Scientist: What is the target, and what does its site look like?

Colleague: It is 4a-hydroxytetrahydrobiopterin dehydratase from Pseudozyma flocculosa, an enzyme that helps recycle the cofactor tetrahydrobiopterin. The site combines a strand, Ala94 to Glu98, with helix residues such as Leu52, Trp72, Gln76 and Val79, and loop residues such as Pro49 and His92. Much of it is greasy.

Scientist: Here are both sequences.
Target: MSSTGGRVSGSNPLPSKCEPCSRSAVPLGADEVEGLLQALDGWYLSPQPQTLRSAKQPNPDGLKKSFKFKDWSTAQTFVNALGQEAEAEGHHPAIMVEWGRVSVWWWSHSIKGLHKNDFIMASRTDMLAERADGYKPLKPKTP
Starting binder: MKIFGFEIPKSNHGILIFQKDGDIHAIVADEKGKTKLINLTKKTIEQIKASDLGIDPKDIKRVD

Computed backbone of the complex, before any changes:
């Protein structure tokens, strides 16, 4: 039995409009990140893709999740849908596309850390995947 | 492969898509291991040799 959640209650960090991220915004603290991660399924803290890391500056972890798909075509469709959502919200992920797998990272460059927008977009990413043809969830999250 | 309406060459090692300076980019490694940077917004392709920051925007072509 799962707890009552999702959009019906209206106070969860569900997909909603991203807010402008001020350069002076403080990155979320560890306790906040932990709590928000518990509301997501399968997302975890991960270093940015190595090719995007700066040798000159710190590289904060992002939220990462990998999504399996039947083939290239279904993965491509998902990536394009995610890109449309990212463009609409003005907040873009890093995406690694491989045959049958799409890996997605969210973080906020302007504050060099995590912002609630990153969690909003992670939740939207999950919603897009659940609606995508060919998506193969690996397995349910275990408690 | 078609990403955001743009044909991207196939890669043996995957395709990394990301935003930089307002444009959408893709990094592709060909089968010889050469890495190409594709600006999907401006439809340009270059081999990545200089760092992403080594060239100041002031010297970038005025394509805008």
């Amino acid at each position: 039995m799962s707890s009552t959640g999702g959009r019906v209650s209206g106070s969860n960090p569900l997909p909603s409009k991203c807010e402008p991220c001020s350069r002076s915004a403080v990155p979320l603290g560890a306790d906040e990140v932990e709590g928000l991660l518990q509301a997501l399924d399968g997302w975890y803290l991960s270093p940015q893709p190595q090719t995007l890391r700066s040798a000159k500056q710190p590289n904060p972890d992002g939220l990462k999740k990998s999504f399996k798909f039947k083939d290239w075509s279904t993965a491509q469709t998902f990536v394009n849908a995610l890109g449309q959502e990212a463009e609409a919200e003005g907040h873009h992920p890093a995406i690694m596309v491989e045959w049958g797998r799409v890996s997605v990272w969210w973080w906020s460059h302007s504050i060099k850390g995590l912002h609630k927008n990153d969690f909003i977009m992670a939740s939207r990413t999950d919603m897009l995947a659940e609606r995508a043809d060919g998506y193969k969830p690996l397995k349910p999250k275990t408690p | 492969m078609k990403i955001f309406g743009f044909e991207i060459p196939k890669s043996n090692h995957g395709i990394l898509i990301f935003q930089k300076d307002g444009d959408i980019h893709a990094i592709v490694a060909d089968e010889k291991g050469k890495t190409k940077l594709i600006n999907l917004t401006k439809k340009t392709i270059e081999q990545i040799k200089a760092s992403d920051l080594g060239i100041d925007p002031k010297d970038i072509k005025r394509v805008d």

Colleague: Every structure and every binding effect we discuss is computed; none has been measured. In the starting model, the binder's strand 3 pairs with the target's strand through the backbones of Ile15 and Ile17, while Leu16 and Phe18 reach Leu52.

Scientist: Take methionine in place of Phe4, in a loop, and serine in place of Leu16, on strand 3. Is this mutant worse at binding than the best design so far, here the start?

Colleague: Yes, much worse, by prediction. Phe4 packed against the target's Asn80 and Gly83, and Leu16 against Pro49, Leu52 and Met96. The mutant has no reliably modelled position, so its new contacts are unknown. Small, polar serine probably suits that greasy patch poorly. The start stands.

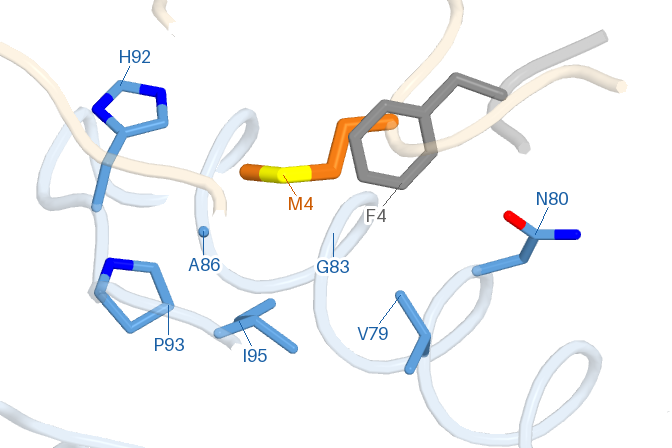
Methionine in place of the binder's Phe4, near the target's Val79, Asn80 and Gly83, with the old side chain gray, the new one orange and the target's residues blue. Dashes in these pictures mark polar contacts in a single prediction; the text goes by what most predictions agree on, which may be fewer bonds.

Scientist: Now methionine in place of Lys2, glutamine in place of Leu16 and glutamate in place of Phe18. Is this mutant likely to gain or lose affinity?

Colleague: Likely to lose a great deal, according to the prediction. Lys2 used its backbone to hydrogen-bond the target's Gln76 and Asn80; Leu16 and Phe18 both packed on Leu52. Again the mutant can't be placed with confidence. A plausible reason is that glutamine and charged glutamate are poor partners for greasy residues. The start is kept.

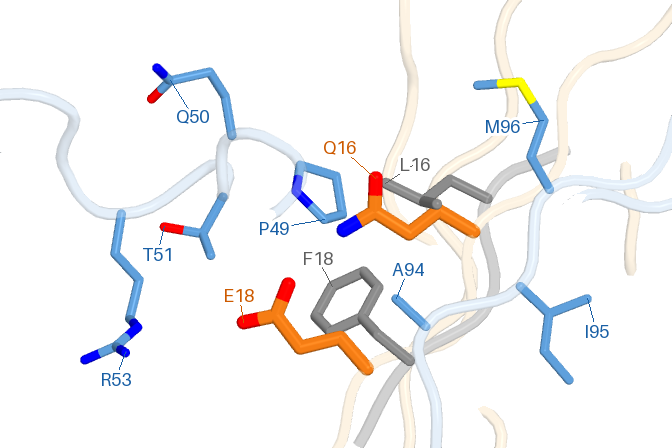
Glutamine in place of the binder's Leu16 and glutamate in place of Phe18, near the target's Pro49, Thr51 and Met96.

Scientist: What about serine in place of both His13 and Gly14, on strand 3, plus phenylalanine in place of Lys61, in a late loop? What is the predicted outcome for complex formation?

Colleague: Complex formation is predicted to be strongly favoured. Lys61 had no steady contact; Phe61 packs on the target's Met96. Ser13 lightly meets Trp72 and Val97, and Ser14 keeps Gly14's light contacts. Nearby, Ile55 gains Thr51, and Val63 gains Met96 and Trp105. Swapping a charged chain for an aromatic one beside methionine may help, though the three replacements aren't separated. All three carry forward.

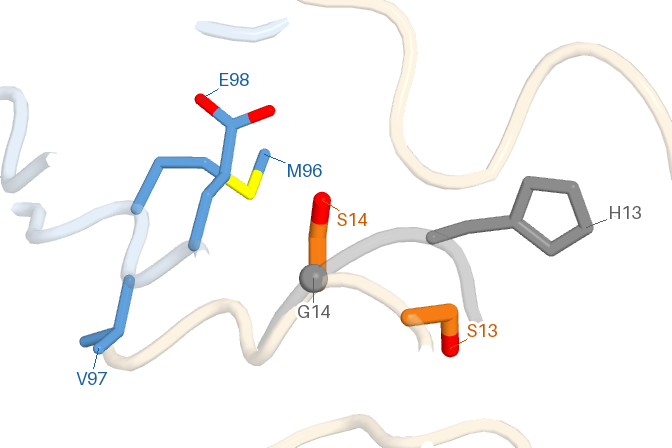
Serine in place of the binder's His13 and Gly14, near the target's Met96, Val97 and Glu98.

Scientist: Phenylalanine in place of Ser14, threonine in place of Leu53 and tyrosine in place of Val63: what do they do to the interaction?

Colleague: They loosen it, by prediction. Phe14 does pack on the target's Met96, and Thr53 gains backbone pairing with Leu52, but Tyr63 loses Val63's hold on Met96 and Trp105. The whole pose shifts: Leu16 leaves Leu52, Ile55 leaves Thr51 and Phe61 leaves Met96. The added bulk may be what disturbs the fit. None of these is kept.

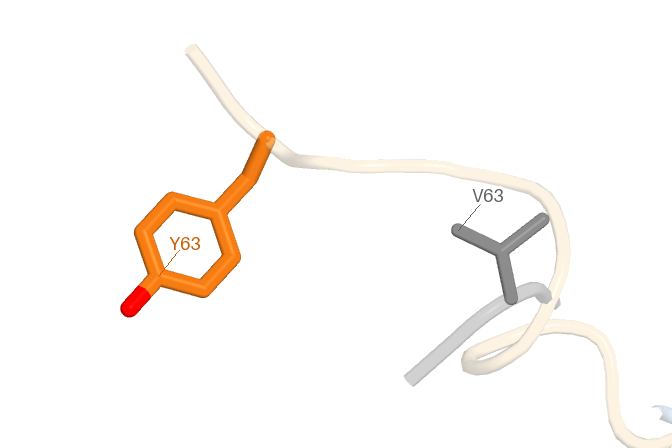
Tyrosine in place of the binder's Val63, with the old binder laid onto the new pose and no target residue close enough to be drawn.

Scientist: Next, threonine in place of Ile3 on strand 1, leucine in place of Ile15, and threonine in place of Ile27 on strand 4. Does this mutant bind more tightly or more loosely than the best design so far?

Colleague: Far more loosely, the prediction says. Ile3 lay lightly against the target's Gln76, Val79 and Asn80, Ile15 packed on Trp72, and Ile27 brushed Thr51. The mutant's placement is too uncertain to read. Two greasy chains became polar, which may weaken the packing. The best design is unchanged.

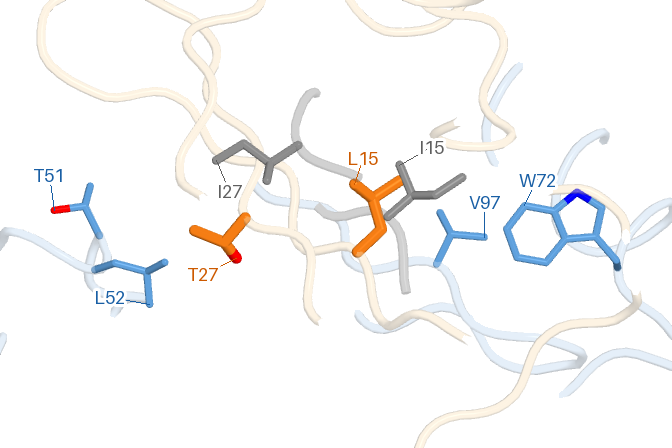
Leucine in place of the binder's Ile15 and threonine in place of Ile27, near the target's Thr51, Leu52, Trp72 and Val97.

Scientist: Do aspartate in place of Lys2, alanine in place of Ile24 on strand 4, and isoleucine in place of Val63 compromise binding?

Colleague: Yes, severely, by prediction. Ile24 covered the target's His92, and Val63 sat on Met96 and Trp105. There is no dependable model of what replaces those contacts. Alanine is probably too short to cover His92 as isoleucine did, but the three effects can't be told apart. Nothing carries forward.

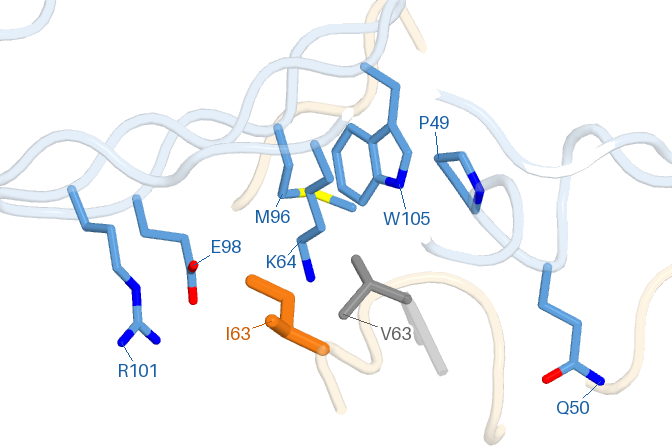
Isoleucine in place of the binder's Val63, laid onto the earlier design's pose, near the target's Met96 and Trp105.

Scientist: Alanine in place of Val28, on strand 4, and aspartate in place of Glu31, in a loop. Is that mutant worse than the best design so far?

Colleague: No, it is predicted to be better. Neither position steadily meets the target before or after, and the one listed change is a loss, Val63 leaving the target's Met96. The contacts don't explain the gain. Both replacements are kept.

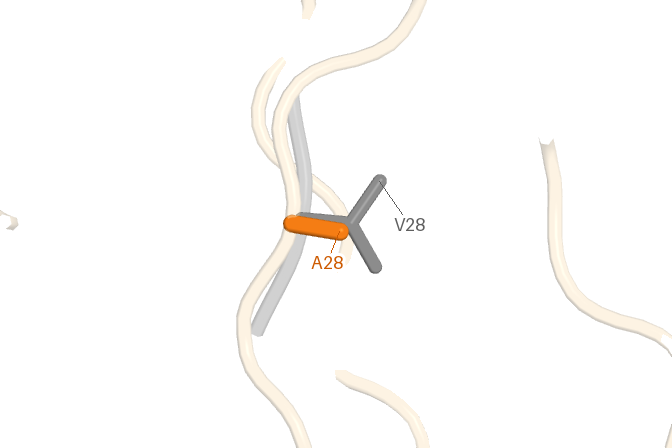
Alanine in place of the binder's Val28, with no target residue close enough to be drawn.

Scientist: Then valine in place of Asn12, in a loop, with lysine in place of both His25, on strand 4, and Glu46, on strand 6. Gain or loss of affinity?

Colleague: A gain is likely, on the predictions. Asn12 had no steady contact, while Val12 lightly touches the target's Trp72, where a nonpolar chain may be more at home. Neither lysine meets the target. Ile3 now packs on Val79 and Ile27 on Thr51, though Ser14 gives up Met96. All three replacements join the best design.

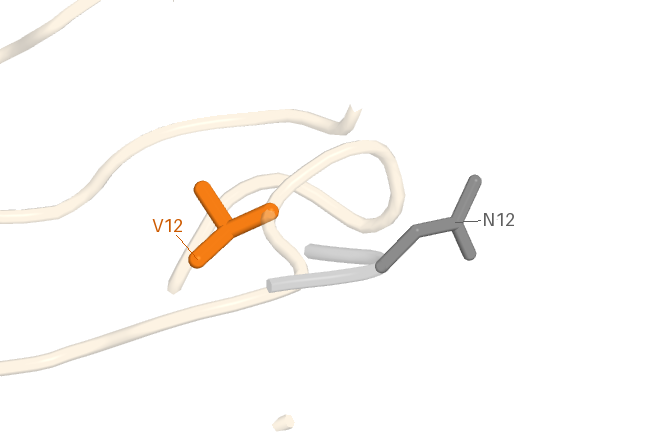
Valine in place of the binder's Asn12, with the old binder laid onto the new pose and no target residue close enough to be drawn.

Scientist: How should leucine in place of Ile15 and methionine in place of Ile24 affect complex formation?

Colleague: They are predicted to leave it essentially unaffected. Leu15 keeps the backbone pairing with the target's Val97 and packs there instead of on Trp72. Met24 still covers His92, and Gln19 gains a hydrogen bond to His92. Similar size and greasiness probably explain the tolerance. Without a gain, the earlier design stays.

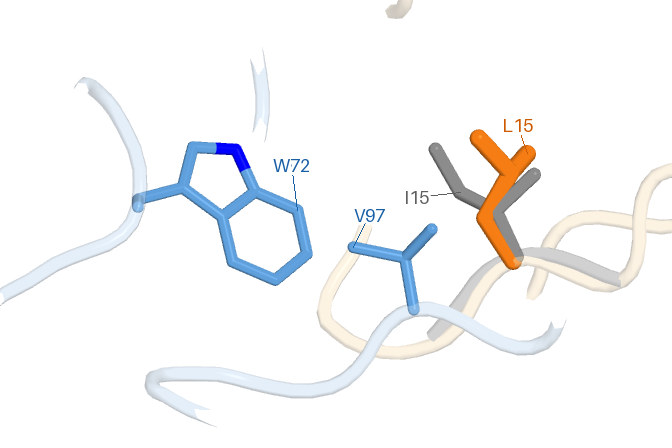
Leucine in place of the binder's Ile15, near the target's Trp72 and Val97.

Scientist: And isoleucine in place of both Ser13 and Val63? What does that do to the interaction?

Colleague: It loosens it, by prediction. Yet Ile13 makes the same light contacts as Ser13, and Ile63 keeps the target's Trp105 while adding Met96. The contacts offer no explanation. Neither replacement is adopted.

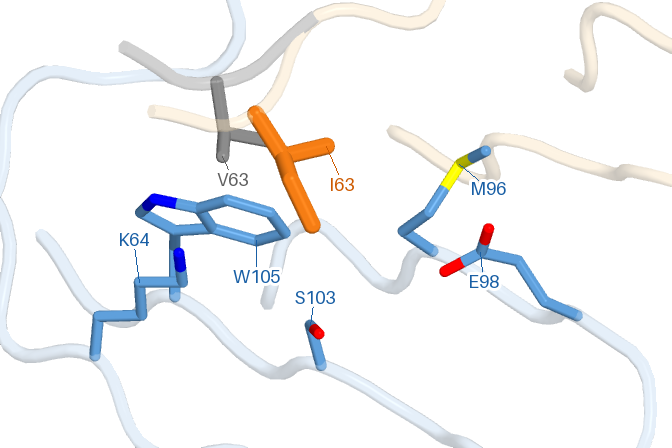
Isoleucine in place of the binder's Val63, near the target's Met96 and Trp105.

Scientist: Consider glutamate in place of Lys2, methionine in place of Ile15 and isoleucine in place of Arg62, in the late loop. Tighter or looser than the best design so far?

Colleague: Looser, the prediction suggests. Glu2 keeps its backbone bonds to the target's Gln76 and Asn80, and Met15 keeps its pairing with Val97 but loses Trp72. Arg62 had paired with Gln50 backbone to backbone and packed on it; Ile62 only grazes Gln50 and Pro49. Ile27 also leaves Thr51. Losing the hold on Gln50 may matter most, though that isn't isolated. The best design remains.

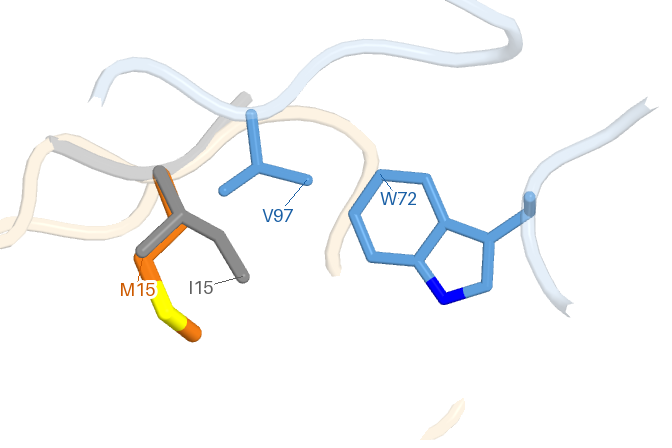
Methionine in place of the binder's Ile15, near the target's Trp72 and Val97.

Scientist: Does putting glutamine in place of Ala29, valine in place of Thr35 and lysine in place of Asp56 compromise binding?

Colleague: No, it's a predicted improvement. The first two sit on strands 4 and 5, the third in a loop, and none steadily meets the target before or after. The contacts leave the gain unexplained. All three replacements carry forward.

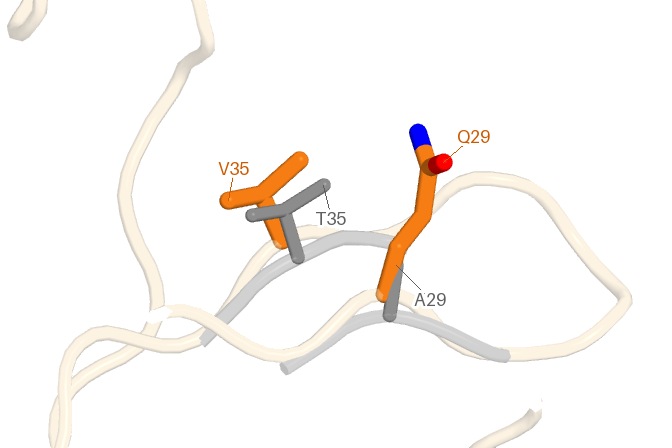
Glutamine in place of the binder's Ala29 and valine in place of Thr35, with no target residue close enough to be drawn.

Scientist: Is the mutant with phenylalanine in place of Leu16, methionine in place of Phe18 and valine in place of Ile24 worse than the best design so far?

Colleague: Yes, far worse, by prediction. Phe16 gains the target's Thr51, Ala94 and Ile95 but loses Leu52. Met18 trades Leu52 for Ala94 and Trp107, and Val24 only grazes His92. Ile17 also leaves Ile95, and Ile55 leaves Gln50 and Thr51. The larger ring at 16 may crowd its neighbours. None is kept.

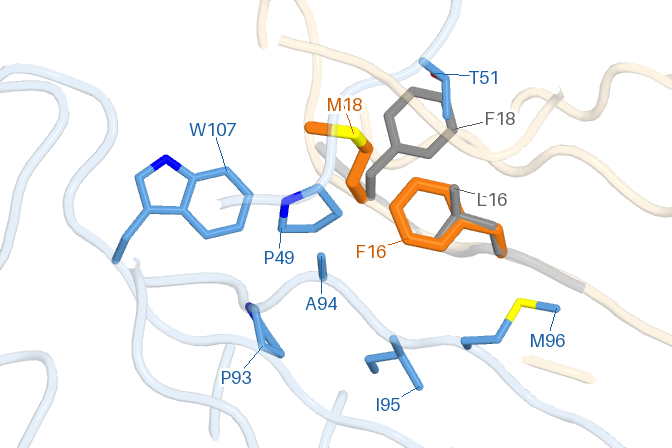
Phenylalanine in place of the binder's Leu16 and methionine in place of Phe18, near the target's Pro49, Ala94, Met96 and Trp107.

Scientist: With tyrosine in place of Phe4, leucine in place of Ile15 and isoleucine in place of Leu53, is affinity likely to rise or fall?

Colleague: Likely neither; the predicted affinity holds. Tyr4 keeps its backbone bond to the target's Asn80 and its packing on Gly83, though it gives up packing on Val79 and Asn80. Leu15 still pairs with Val97, and Ile53 still brushes Thr51. Tyrosine retains an aromatic ring, which may be enough. The best design doesn't change.

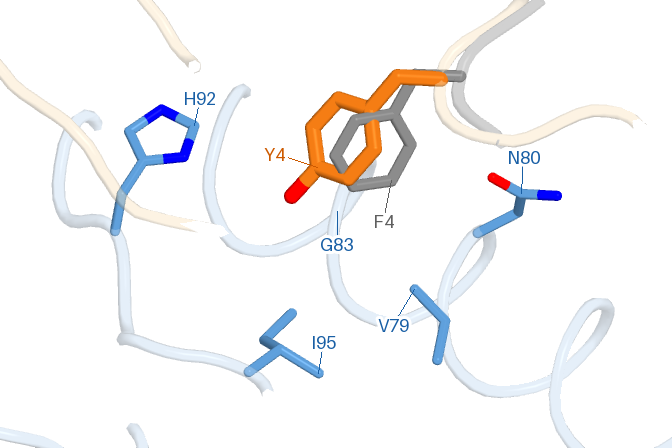
Tyrosine in place of the binder's Phe4, near the target's Val79, Asn80 and Gly83.

Scientist: What is the outlook for the complex with glycine in place of Lys2, valine in place of Leu16 and glutamine in place of Leu53?

Colleague: Complex formation is predicted to be strongly disfavoured. Gly2 keeps the bond to the target's Asn80 but loses Gln76. Val16 holds only Met96, giving up Pro49 and Leu52, and Gln53 no longer meets Thr51. Val12 gains Trp72 and Ile15 gains Val97, but Met1 leaves Trp72, Ile3 leaves Val79 and Phe18 leaves Leu52. Valine is probably too short to fill leucine's place. These replacements are dropped.

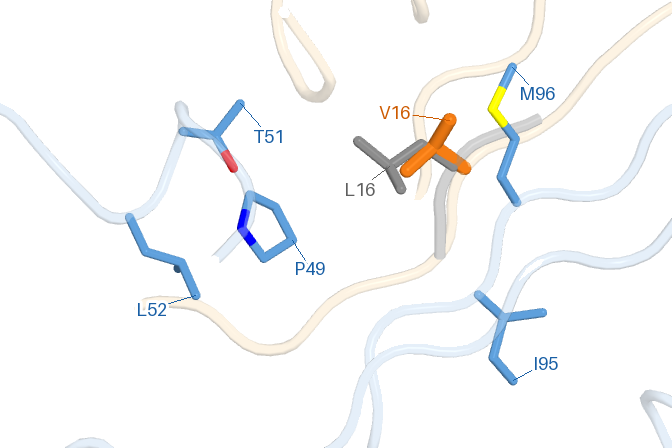
Valine in place of the binder's Leu16, near the target's Pro49, Leu52 and Met96.

Scientist: Finally, what do methionine in place of Val12 and of Ile15, and glutamate in place of Arg62, do to the interaction?

Colleague: They loosen it greatly, by prediction. Met12 still touches the target's Trp72 and Met15 still pairs with Val97, but Glu62 loses the pairing with Gln50. Val63 gains Met96, while Ile3 leaves Val79, Ile17 leaves Ile95 and Ile55 leaves Gln50. Reversing the charge at 62 may contribute. None is accepted.

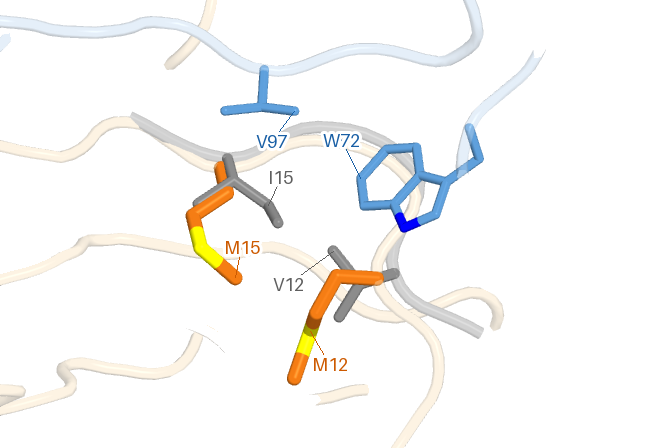
Methionine in place of the binder's Val12 and Ile15, near the target's Trp72 and Val97.

Scientist: So which design ends up best?

Colleague: The one with glutamine at 29, valine at 35 and lysine at 56, on top of the earlier accepted replacements. It is predicted to bind far better than the start.
Final binder: MKIFGFEIPKSVSSILIFQKDGDIKAIAQDDKGKVKLINLTKKTIKQIKASDLGIKPKDIFRVD

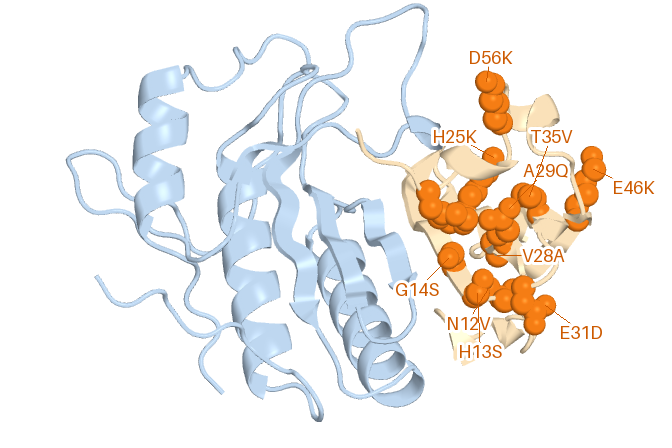
The whole final complex, with the target pale blue, the binder pale orange and the side chains that differ from the start shown as orange spheres.

Scientist: What does this target want from a binder?

Colleague: The predictions favor a greasy strand 3 paired with the target's strand. Position 16 wants leucine: serine, glutamine, phenylalanine and valine all appear in much weaker mutants, though always in company. Phe18 looks similar, with glutamate and methionine both in such mutants. At 15, leucine is tolerated twice, while methionine appears only in weaker mutants.

Scientist: And around that strand?

Colleague: Keep an aromatic at 4, and isoleucine or methionine at 24 to cover His92. Isoleucine at 3 and 27 looks sensible, since the one mutant with threonine at both is much weaker. Lys2 bonds through its backbone, yet all four of its replacements sit in weaker mutants, so leave it. In the late loop, favor phenylalanine at 61, arginine at 62 and valine at 63.

Scientist: What should a designer avoid?

Colleague: Polar or charged chains facing the greasy patch, and extra bulk at 13, 14 or 16, even when it adds contacts. Some predicted gains also come from positions that never touch the target, so contacts alone aren't a full guide. Because the replacements came in groups, these are leanings, not proofs.